# Designing an antibody Fv against a Hymenobacter rhodanese-like domain-containing protein

The target is a rhodanese-like domain-containing protein from Hymenobacter.

Target sequence: MVVLDVRTPEEFSTGHLRGAQNLNFRDPNFPSLLAGLDTTKTYVLYCASGNRSGKASVLMQEKGFRKLVNAGAYKDLKAAGVKTE

Starting Fv (heavy chain H: and light chain L:, each numbered sequentially; residues without a prefix are the target's): VH: DVQLQESGPSLVKPSQTLSLTCSVTGDSVSPRAWSWIRKFPGNRLEYMGYVELSGGAYYNPSLKSRISITRDTSKNQYYLDLNSVTTEDTATYYCANLQQGYWGQGTLVTVSA VL: DIVLTQSPATLSVTPGNSVSLSCRASQSVYLVLHWYQQKSHESPRLLIKAAVVRESGIPSRFSGSGSGTDFTLSINSVETEDFGMYFCQQDVDDPSTFGGGTKLEIK

Co-folded model of the target and the binder:
């Protein structure tokens, strides 16, 4: 299982879910960056509002990723007690 | 608007093959296309397996290779075959797209001599 | 297989009161835990995905919390339409597994 924070590096550096990997959705190379990921793993995606993670989910589905969960907004996850760092 | 409907016999004799069809209408563009889940008497749910749009399938090891899940994309239909059934296979059978949260109505299959 | 243990098995409540339903996993499922409602003669209905995310169209009185191994579904001010079975499901490992359910019934 992999947790993807699809926010910018700047957003990520101000606080993120514990153990999350940052993969910036707004990077022009984002589709290419997906090629290095194992498509058989489960991915939990989040961003600031859920919009970027929703769009990233759709693109990853098209590229054959098996299990994708759009977990929505970072603030909501933090408020719900998910550990951050 | 996606709809799933299970169909097949409601009564199967022990040792026979239980065969069900899931008919899908509407848009269904999920890469983890269609799963089969059953609910036993007493409300226990068991995940049986899935078939992907590509034709690749996964089967729960608990079914000991008795299970086959296949598809016919020209008909938008998905099939469950469960071989060598016993009375312990009596359950309500559902097809589902779990990623999108769509479930069929379920069909009760009774295995009885 | 990951075992999900739901408690209590039956929960009797007067409409208007609030309740909490527990789901405990035998190993960490992180956030990949979903909550379903199933009323008599109906298919399961997805309520909460990813432990905490309410599905579209689900009333705000339903909320989910937890991560890892301990999860809670909360229902504020239970309405008569809420009675039925509630299941948790993990989808982090194959096979996906379900909890044994909690029956919510009128007191």
């Amino acid at each position: 299982m992999v947790v993807l924070d699809v926010r910018t590096p700047e957003e990520f550096s101000t606080g993120h879910l514990r153990g999350a990997q940052n993969l910036n959705f707004r990077d022009p190379n984002f589709p290419s960056l997906l090629a290095g990921l194992d498509t058989t793993k489960t991915y939990v995606l989040y961003c600031a509002s859920g919009n970027r993670s929703g769009k990233a989910s759709v693109l990853m589905q098209e590229k054959g990723f098996r299990k994708l969960v759009n977990a929505g907004a970072y603030k909501d996850l933090k408020a719900a007690g998910v550990k951050t760092e | 608007d996606v709809q799933l409907q299970e169909s097949g016999p409601s009564l199967v004799k022990p040792s026979q093959t239980l065969s069900l069809t899931c008919s899908v209408t509407g848009d269904s563009v999920s890469p983890r296309a269609w799963s089969w889940i059953r609910k036993f008497p007493g409300n226990r749910l068991e995940y049986m397996g899935y078939v992907e749009l590509s034709g690749g399938a996964y089967y729960n090891p608990s079914l000991k290779s008795r299970i086959s899940i296949t598809r016919d994309t020209s008909k938008n239909q998905y099939y469950l075959d469960l071989n060598s059934v016993t009375t312990e296979d009596t359950a309500t059978y559902y097809c589902a797209n779990l990623q999108q949260g769509y479930w069929g109505q379920g069909t009760l299959v009774t295995v009885s001599a | 297989d990951i075992v999900l243990t739901q408690s209590p098995a039956t929960l009797s409540v007067t409409p208007g009161n609030s309740v909490s339903l527990s789901c405990r996993a035998s190993q960490s499922v992180y956030l990949v835990l979903h909550w379903y409602q199933q009323k008599s003669h109906e298919s399961p209905r997805l309520l909460i995905k990813a432990a905490v995310v309410r599905e579209s169209g689900i009333p705000s009185r339903f909320s989910g919390s937890g991560s890892g191994t301990d999860f809670t579904l909360s229902i504020n001010s239970v309405e008569t339409e809420d009675f039925g079975m509630y299941f948790c499901q993990q989808d982090v490992d194959d096979p996906s597994t379900f909890g044994g359910g909690t029956k919510l019934e009128i007191k």

Every structure and outcome here is a computer model's prediction, not a lab measurement.

## CDR-L1 and the target's N-terminus

In simulations of the complex, the L:Y30F/L:D93E variant is predicted to bind more favorably than the starting design and becomes the running best. L:Tyr30 lies against Met1, Val3 and Val44, while L:Phe30 keeps Met1 and Val3 and reaches Val82 instead. Dropping the hydroxyl plausibly suits such nonpolar neighbors. L:Glu93 only grazes Lys67, as the aspartate did, but H:Gln99 gains a hydrogen bond to the Leu68 backbone, so the source of the gain is uncertain.

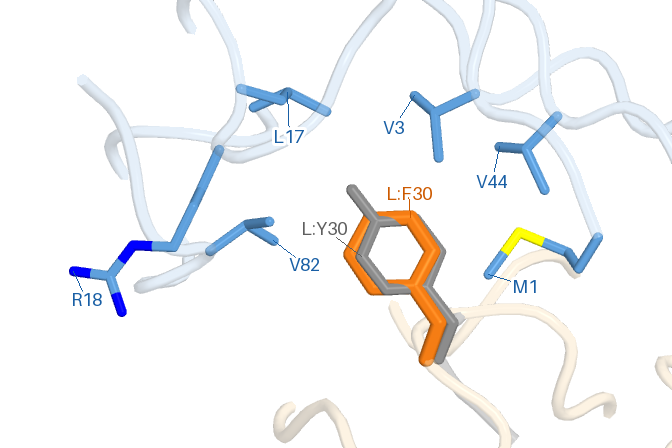
L:Y30F near Met1, Val3, Val44 and Val82, with the old side chain gray, the new one orange and target residues blue. These views use one predicted model apiece and draw its polar contacts as dashes; only those that persist from model to model count as bonds in the text.

In terms of predicted binding, H:Q99Y/L:F30W is a step backward from the running best. It enlarges both the CDR-H3 residue bonded to Leu68 and the ring beside Met1. The model cannot place this variant reliably, so crowding at either site is only a guess.

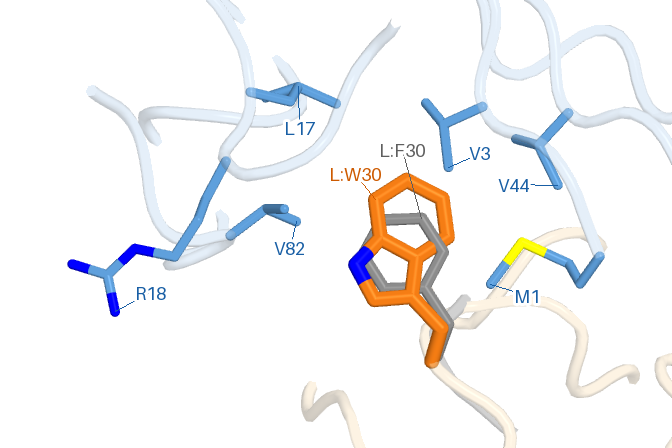
L:F30W with Met1, Val3, Val44 and Val82.

## The loops along target residues 61 to 70

There is reason to expect that H:R32K/L:D91N makes binding neither stronger nor weaker, and the running best stays. H:Arg32 rests against Gln61 and hydrogen-bonds to its backbone, whereas lysine merely brushes Gln61 and Gly64. L:Asn91 stays against Lys67 without the aspartate's salt bridge. Apparently neither lost interaction is essential at this stage.

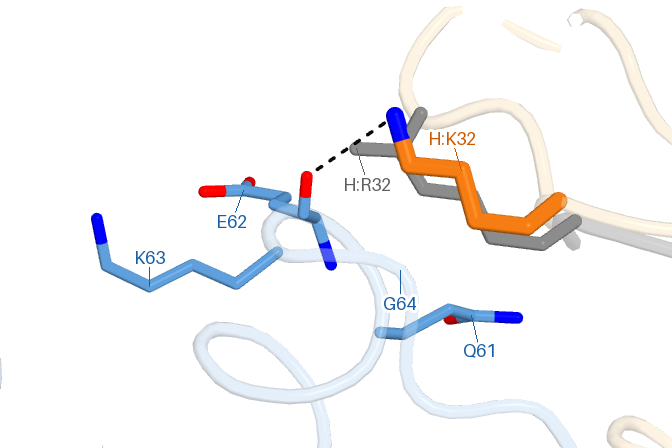
H:R32K beside Gln61, Glu62 and Gly64.

The H:P31K/H:Q99N/L:D91N variant is computed to bind more favorably and takes over as the running best. In CDR-H3, H:Asn99 hydrogen-bonds to the backbone of both Arg66 and Leu68, where glutamine reached only Leu68. A short amide, able to donate and accept, seems well matched to exposed backbone. L:Asn91 replaces the Lys67 salt bridge with a hydrogen bond, and H:Lys31 lightly contacts Glu62 as well as Gln61.

Nearby, H:Arg32 gains a salt bridge to Glu62, while H:Tyr50 loses its hydrogen bond to Arg66. No single mutation can claim the improvement.

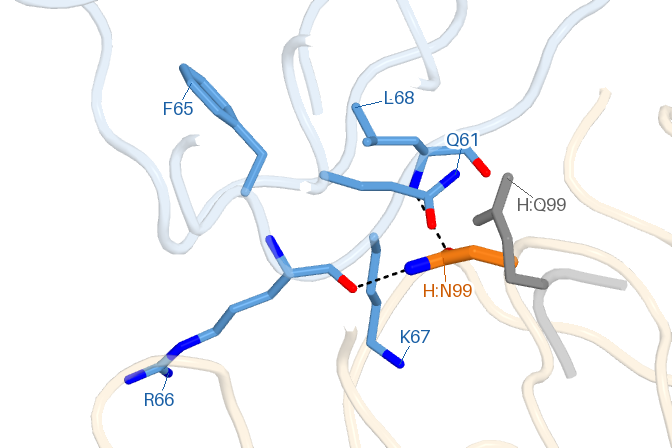
H:Q99N alongside Gln61, Arg66, Lys67 and Leu68.

For predicted binding, L:K49L/L:N91Q is a large step backward. Framework residue L:Lys49 skims Asn70, and its leucine replacement settles against Val69. L:Gln91 gives up the asparagine's hydrogen bond to Lys67, bonding to Thr42 through its own backbone instead. The salt bridge from H:Arg32 to Glu62 also disappears. The longer amide may fit poorly, but the leucine could equally be responsible.

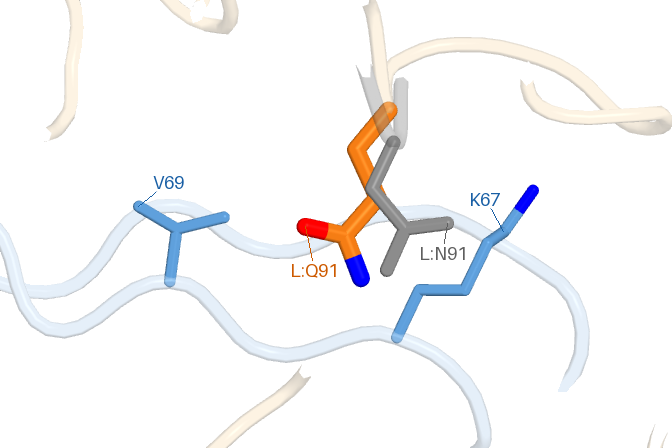
L:N91Q near Lys67 and Val69.

There is reason to expect that H:L53V makes binding much stronger, and it becomes the running best. In CDR-H2, H:Leu53 presses against Gln61, Glu62 and Gly64, while valine touches only Gly64. This mutation comes alone, so the gain belongs to it even though contact is lost. Leucine may crowd the polar end of the target helix, where a shorter side chain fits comfortably.

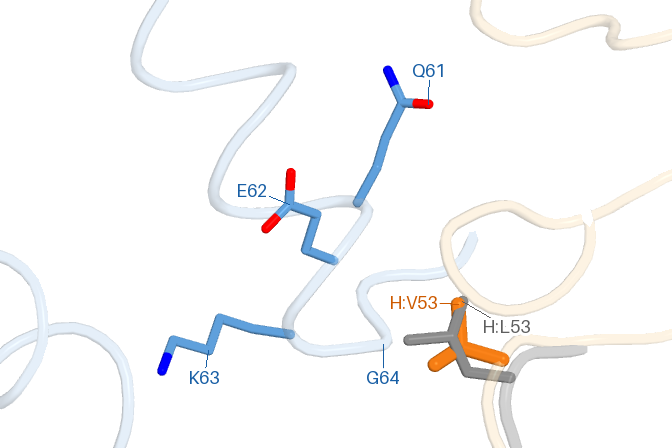
H:L53V beside Gln61, Glu62 and Gly64.

In simulations, the H:N99F/L:N91D/L:V92F variant is predicted to bind far less favorably than the running best. H:Phe99 lies against Ser57 and Leu68, but its ring cannot reproduce the asparagine's hydrogen bonds. L:Asp91 restores the Lys67 salt bridge, and L:Phe92 keeps the valine's contacts with Met1 and Thr42. H:Arg32 loses a hydrogen bond to the Val58 backbone. Unsatisfied target backbone is a plausible cause, and the restored salt bridge does not rescue the variant.

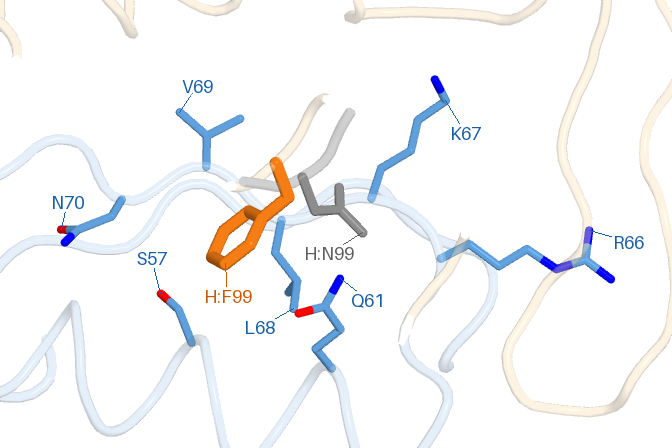
H:N99F with Ser57, Arg66, Lys67 and Leu68.

In terms of modelled binding, H:Y50K/H:N99H/L:E93I is a major setback. H:Lys50 bonds to the backbone of Arg66, which the tyrosine hardly contacted, but brings a positive charge close to Lys67. H:His99 keeps the hydrogen bond to Leu68 and loses the one to Arg66. L:Ile93 remains peripheral but removes an acid near Lys67. Charge repulsion and a poorer backbone fit could both contribute.

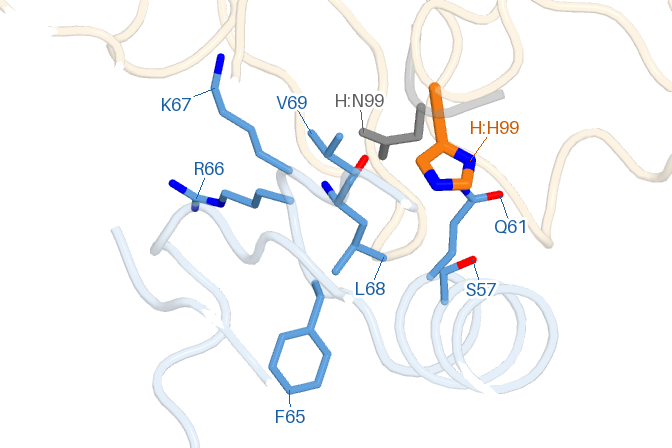
H:N99H next to Arg66, Lys67 and Leu68.

## CDR-H1 and its neighbors

There is reason to expect that H:A33L/L:V92L strengthens binding, so both mutations join the running best. H:Ala33 has no lasting target contact, whereas leucine reaches Arg66, whose long hydrocarbon stem can support a nonpolar partner. In CDR-L3, L:Leu92 keeps the Met1 contact and its own backbone's hydrogen bond to Thr42, and now also nestles against Thr42. L:Asn91 loses some packing with Lys67. Either leucine, or both, may help by filling spare room.

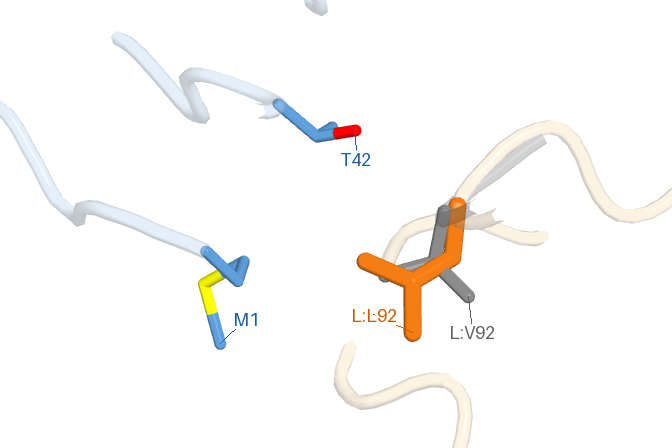
L:V92L against Met1 and Thr42.

The H:K31T/H:N99Y variant is computed to bind far less favorably than the running best. Threonine loosens the contact H:Lys31 makes with Glu62 and removes a complementary charge. H:Tyr99 spreads over Gln61, Arg66 and Lys67, bonding to the backbone of the latter two but no longer to Leu68. H:Arg32 loses its bond to Val58, and H:Gln100 leaves Gln61. The ring may be displacing its neighbors, although the threonine's share is unknown.

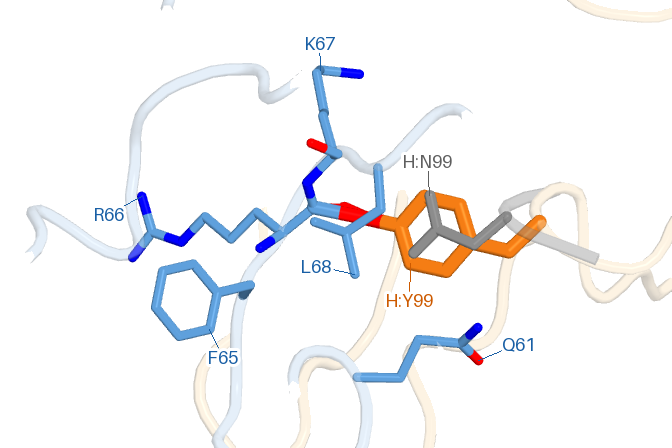
H:N99Y among Gln61, Arg66, Lys67 and Leu68.

For predicted binding, H:K31H is neither a gain nor a loss, and lysine stays. Histidine leans against Glu62 just as lysine does. Because histidine is mostly neutral at physiological pH, a full positive charge seems unnecessary here.

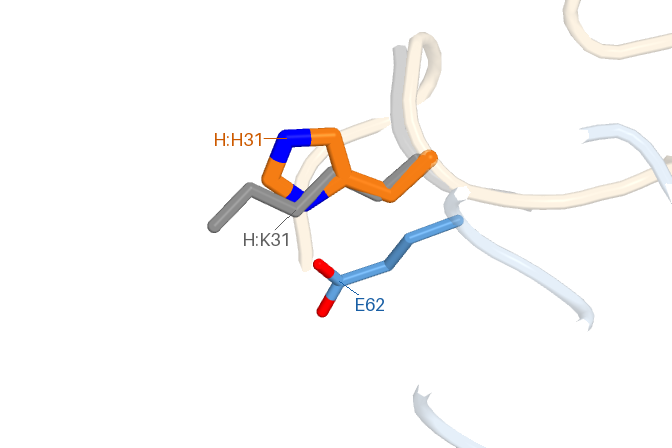
H:K31H next to Glu62.

## The light-chain framework and the polar contacts

There is reason to expect that L:K49T leaves binding about where it is, so it is not carried forward. Lysine rests against Asn70, while the shorter threonine just skims Val69 and Asn70. This contact appears to contribute little, though that does not mean every replacement is harmless.

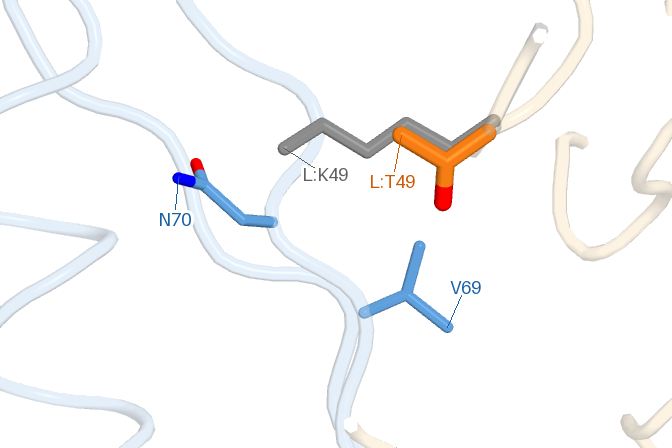
L:K49T near Val69 and Asn70.

In simulations, the H:R32S/H:Y50F variant is predicted to bind less favorably than the running best. H:Arg32 spans the target helix, bonding to the Val58 backbone, lying along Gln61 and forming a salt bridge with Glu62. Serine hydrogen-bonds to Gln61 but reaches neither of the others. H:Phe50 sits closer against Arg66 than the tyrosine does, so the lost arginine is the likelier cause. The earlier, apparently harmless lysine swap came before the arginine had its Val58 and Glu62 partners.

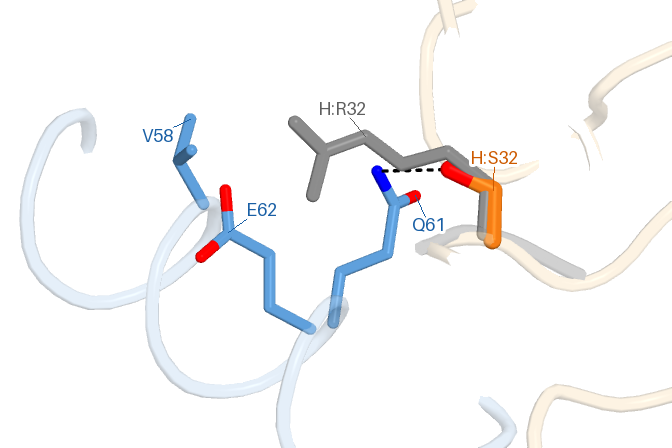
H:R32S with Val58, Gln61 and Glu62.

In terms of predicted binding, H:L33E/H:Y50D/L:H34L is a large step backward. H:Glu33 and H:Asp50 each form a new salt bridge with Arg66, and H:Glu52 also closes in on it. Meanwhile, L:Leu34 loses the histidine's contact with Val69, and L:Phe30 slips off Val82. Clustered acids repel one another and are costly to strip of water, which may outweigh the salt bridges. The light-chain losses could also explain the result.

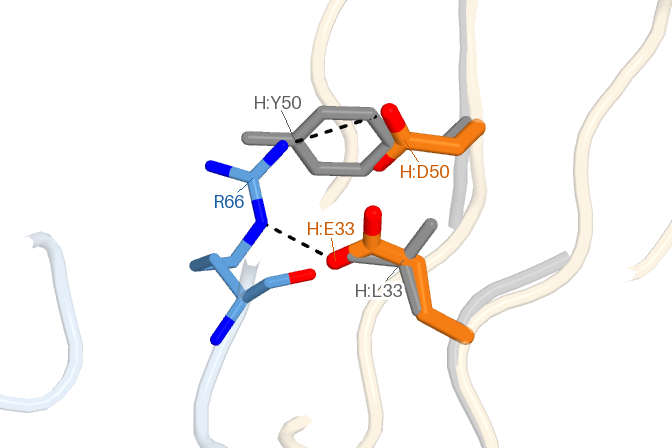
H:L33E and H:Y50D around Arg66.

## CDR-L3 and CDR-L1

There is reason to expect that L:E93W makes binding weaker. Both side chains only graze Lys67, so the direct contacts explain little. Although L:Lys49 and L:Asn91 gain interactions, L:Phe30 loses Val3, Val44 and Val82. The bulky tryptophan may shift the light chain away from that nonpolar patch, and it also removes a negative charge near Lys67.

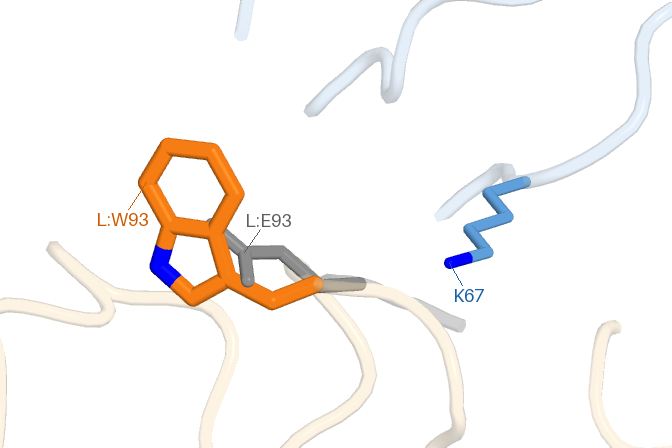
L:E93W near Lys67.

The L:K49L/L:D94S variant is predicted to bind far less favorably than the running best. Serine reduces the salt bridge between L:Asp94 and Lys67 to a hydrogen bond. L:Asn91 loses its own hydrogen bond to Lys67, and L:Phe30 leaves Val82. L:Leu49 only brushes Val69 and Asn70, much like the tolerated threonine, which points toward the lost aspartate. However, both variants carrying L:Leu49 fare very poorly, so it remains a suspect.

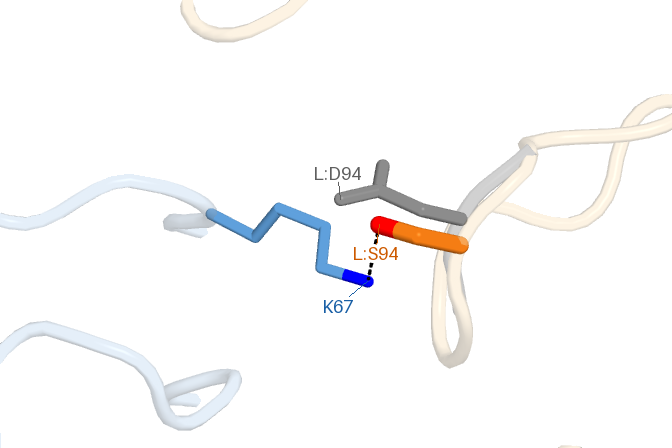
L:D94S beside Lys67.

For modelled binding, L:F30L/L:V32A is a step backward from the running best. L:Phe30 covers Met1, Val3, Val44 and Val82, of which leucine keeps only Met1. L:Ala32 gives up the valine's contacts with Thr42 and Val69. L:Ala50 also leaves Ala71, and L:Asn91 loses its bond to Lys67. A few new contacts form elsewhere, but the smaller side chains probably leave this surface underfilled.

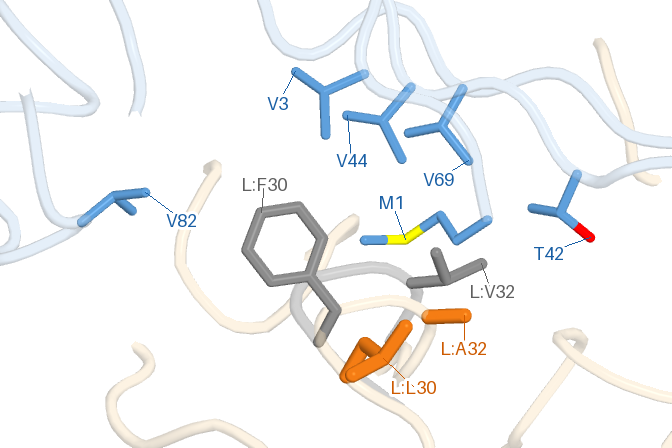
L:F30L and L:V32A with Met1, Val3, Thr42, Val44, Val69 and Val82.

## The whole interface

The best design overall carries H:P31K/H:A33L/H:L53V/H:Q99N and L:Y30F/L:D91N/L:V92L/L:D93E. It is predicted to bind far more favorably than the starting Fv, and the model is confident in its interface.

Final sequence: VH: DVQLQESGPSLVKPSQTLSLTCSVTGDSVSKRLWSWIRKFPGNRLEYMGYVEVSGGAYYNPSLKSRISITRDTSKNQYYLDLNSVTTEDTATYYCANLNQGYWGQGTLVTVSA VL: DIVLTQSPATLSVTPGNSVSLSCRASQSVFLVLHWYQQKSHESPRLLIKAAVVRESGIPSRFSGSGSGTDFTLSINSVETEDFGMYFCQQNLEDPSTFGGGTKLEIK

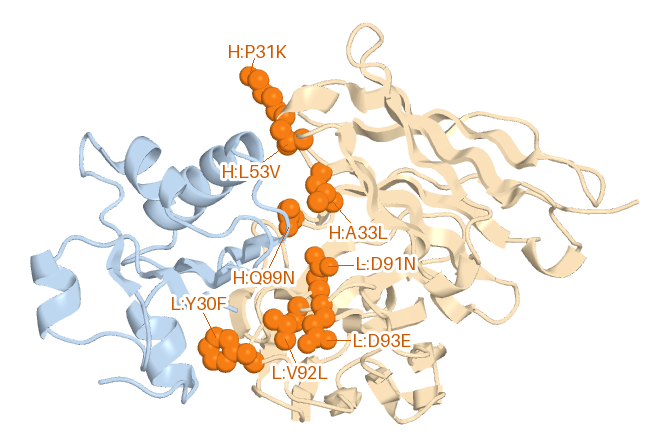
The final complex, with the target pale blue, the binder pale orange and side chains that differ from the start as orange spheres.

On the light-chain side, the predictions favor well-fitted nonpolar side chains. L:Phe30 covers Met1 and the neighboring valines, L:Val32 meets Thr42 and Val69, and L:Leu92 lies against Met1 and Thr42. For Lys67, they favor the acid L:Asp94 alongside the neutral amide L:Asn91.

On the heavy-chain side, they favor a short amide, H:Asn99, for the backbone of Arg66 and Leu68. The target helix suits the long, positive H:Arg32, with a compact H:Val53 beside Gly64. Arg66 is served by the nonpolar H:Leu33 and a salt bridge from H:Glu52. There is some latitude at H:31, which accepts histidine, and at L:49, which accepts threonine.

The predictions argue against rings at H:99, leucine at H:53 or L:49, tryptophan at L:93, shrinking L:30 and L:32 together, crowding acids around Arg66, and adding positive charge near Lys67. Only the preferences at H:53 and L:93 and the two tolerated swaps come from single mutations, so the rest are inferences from combined changes or modelled contacts.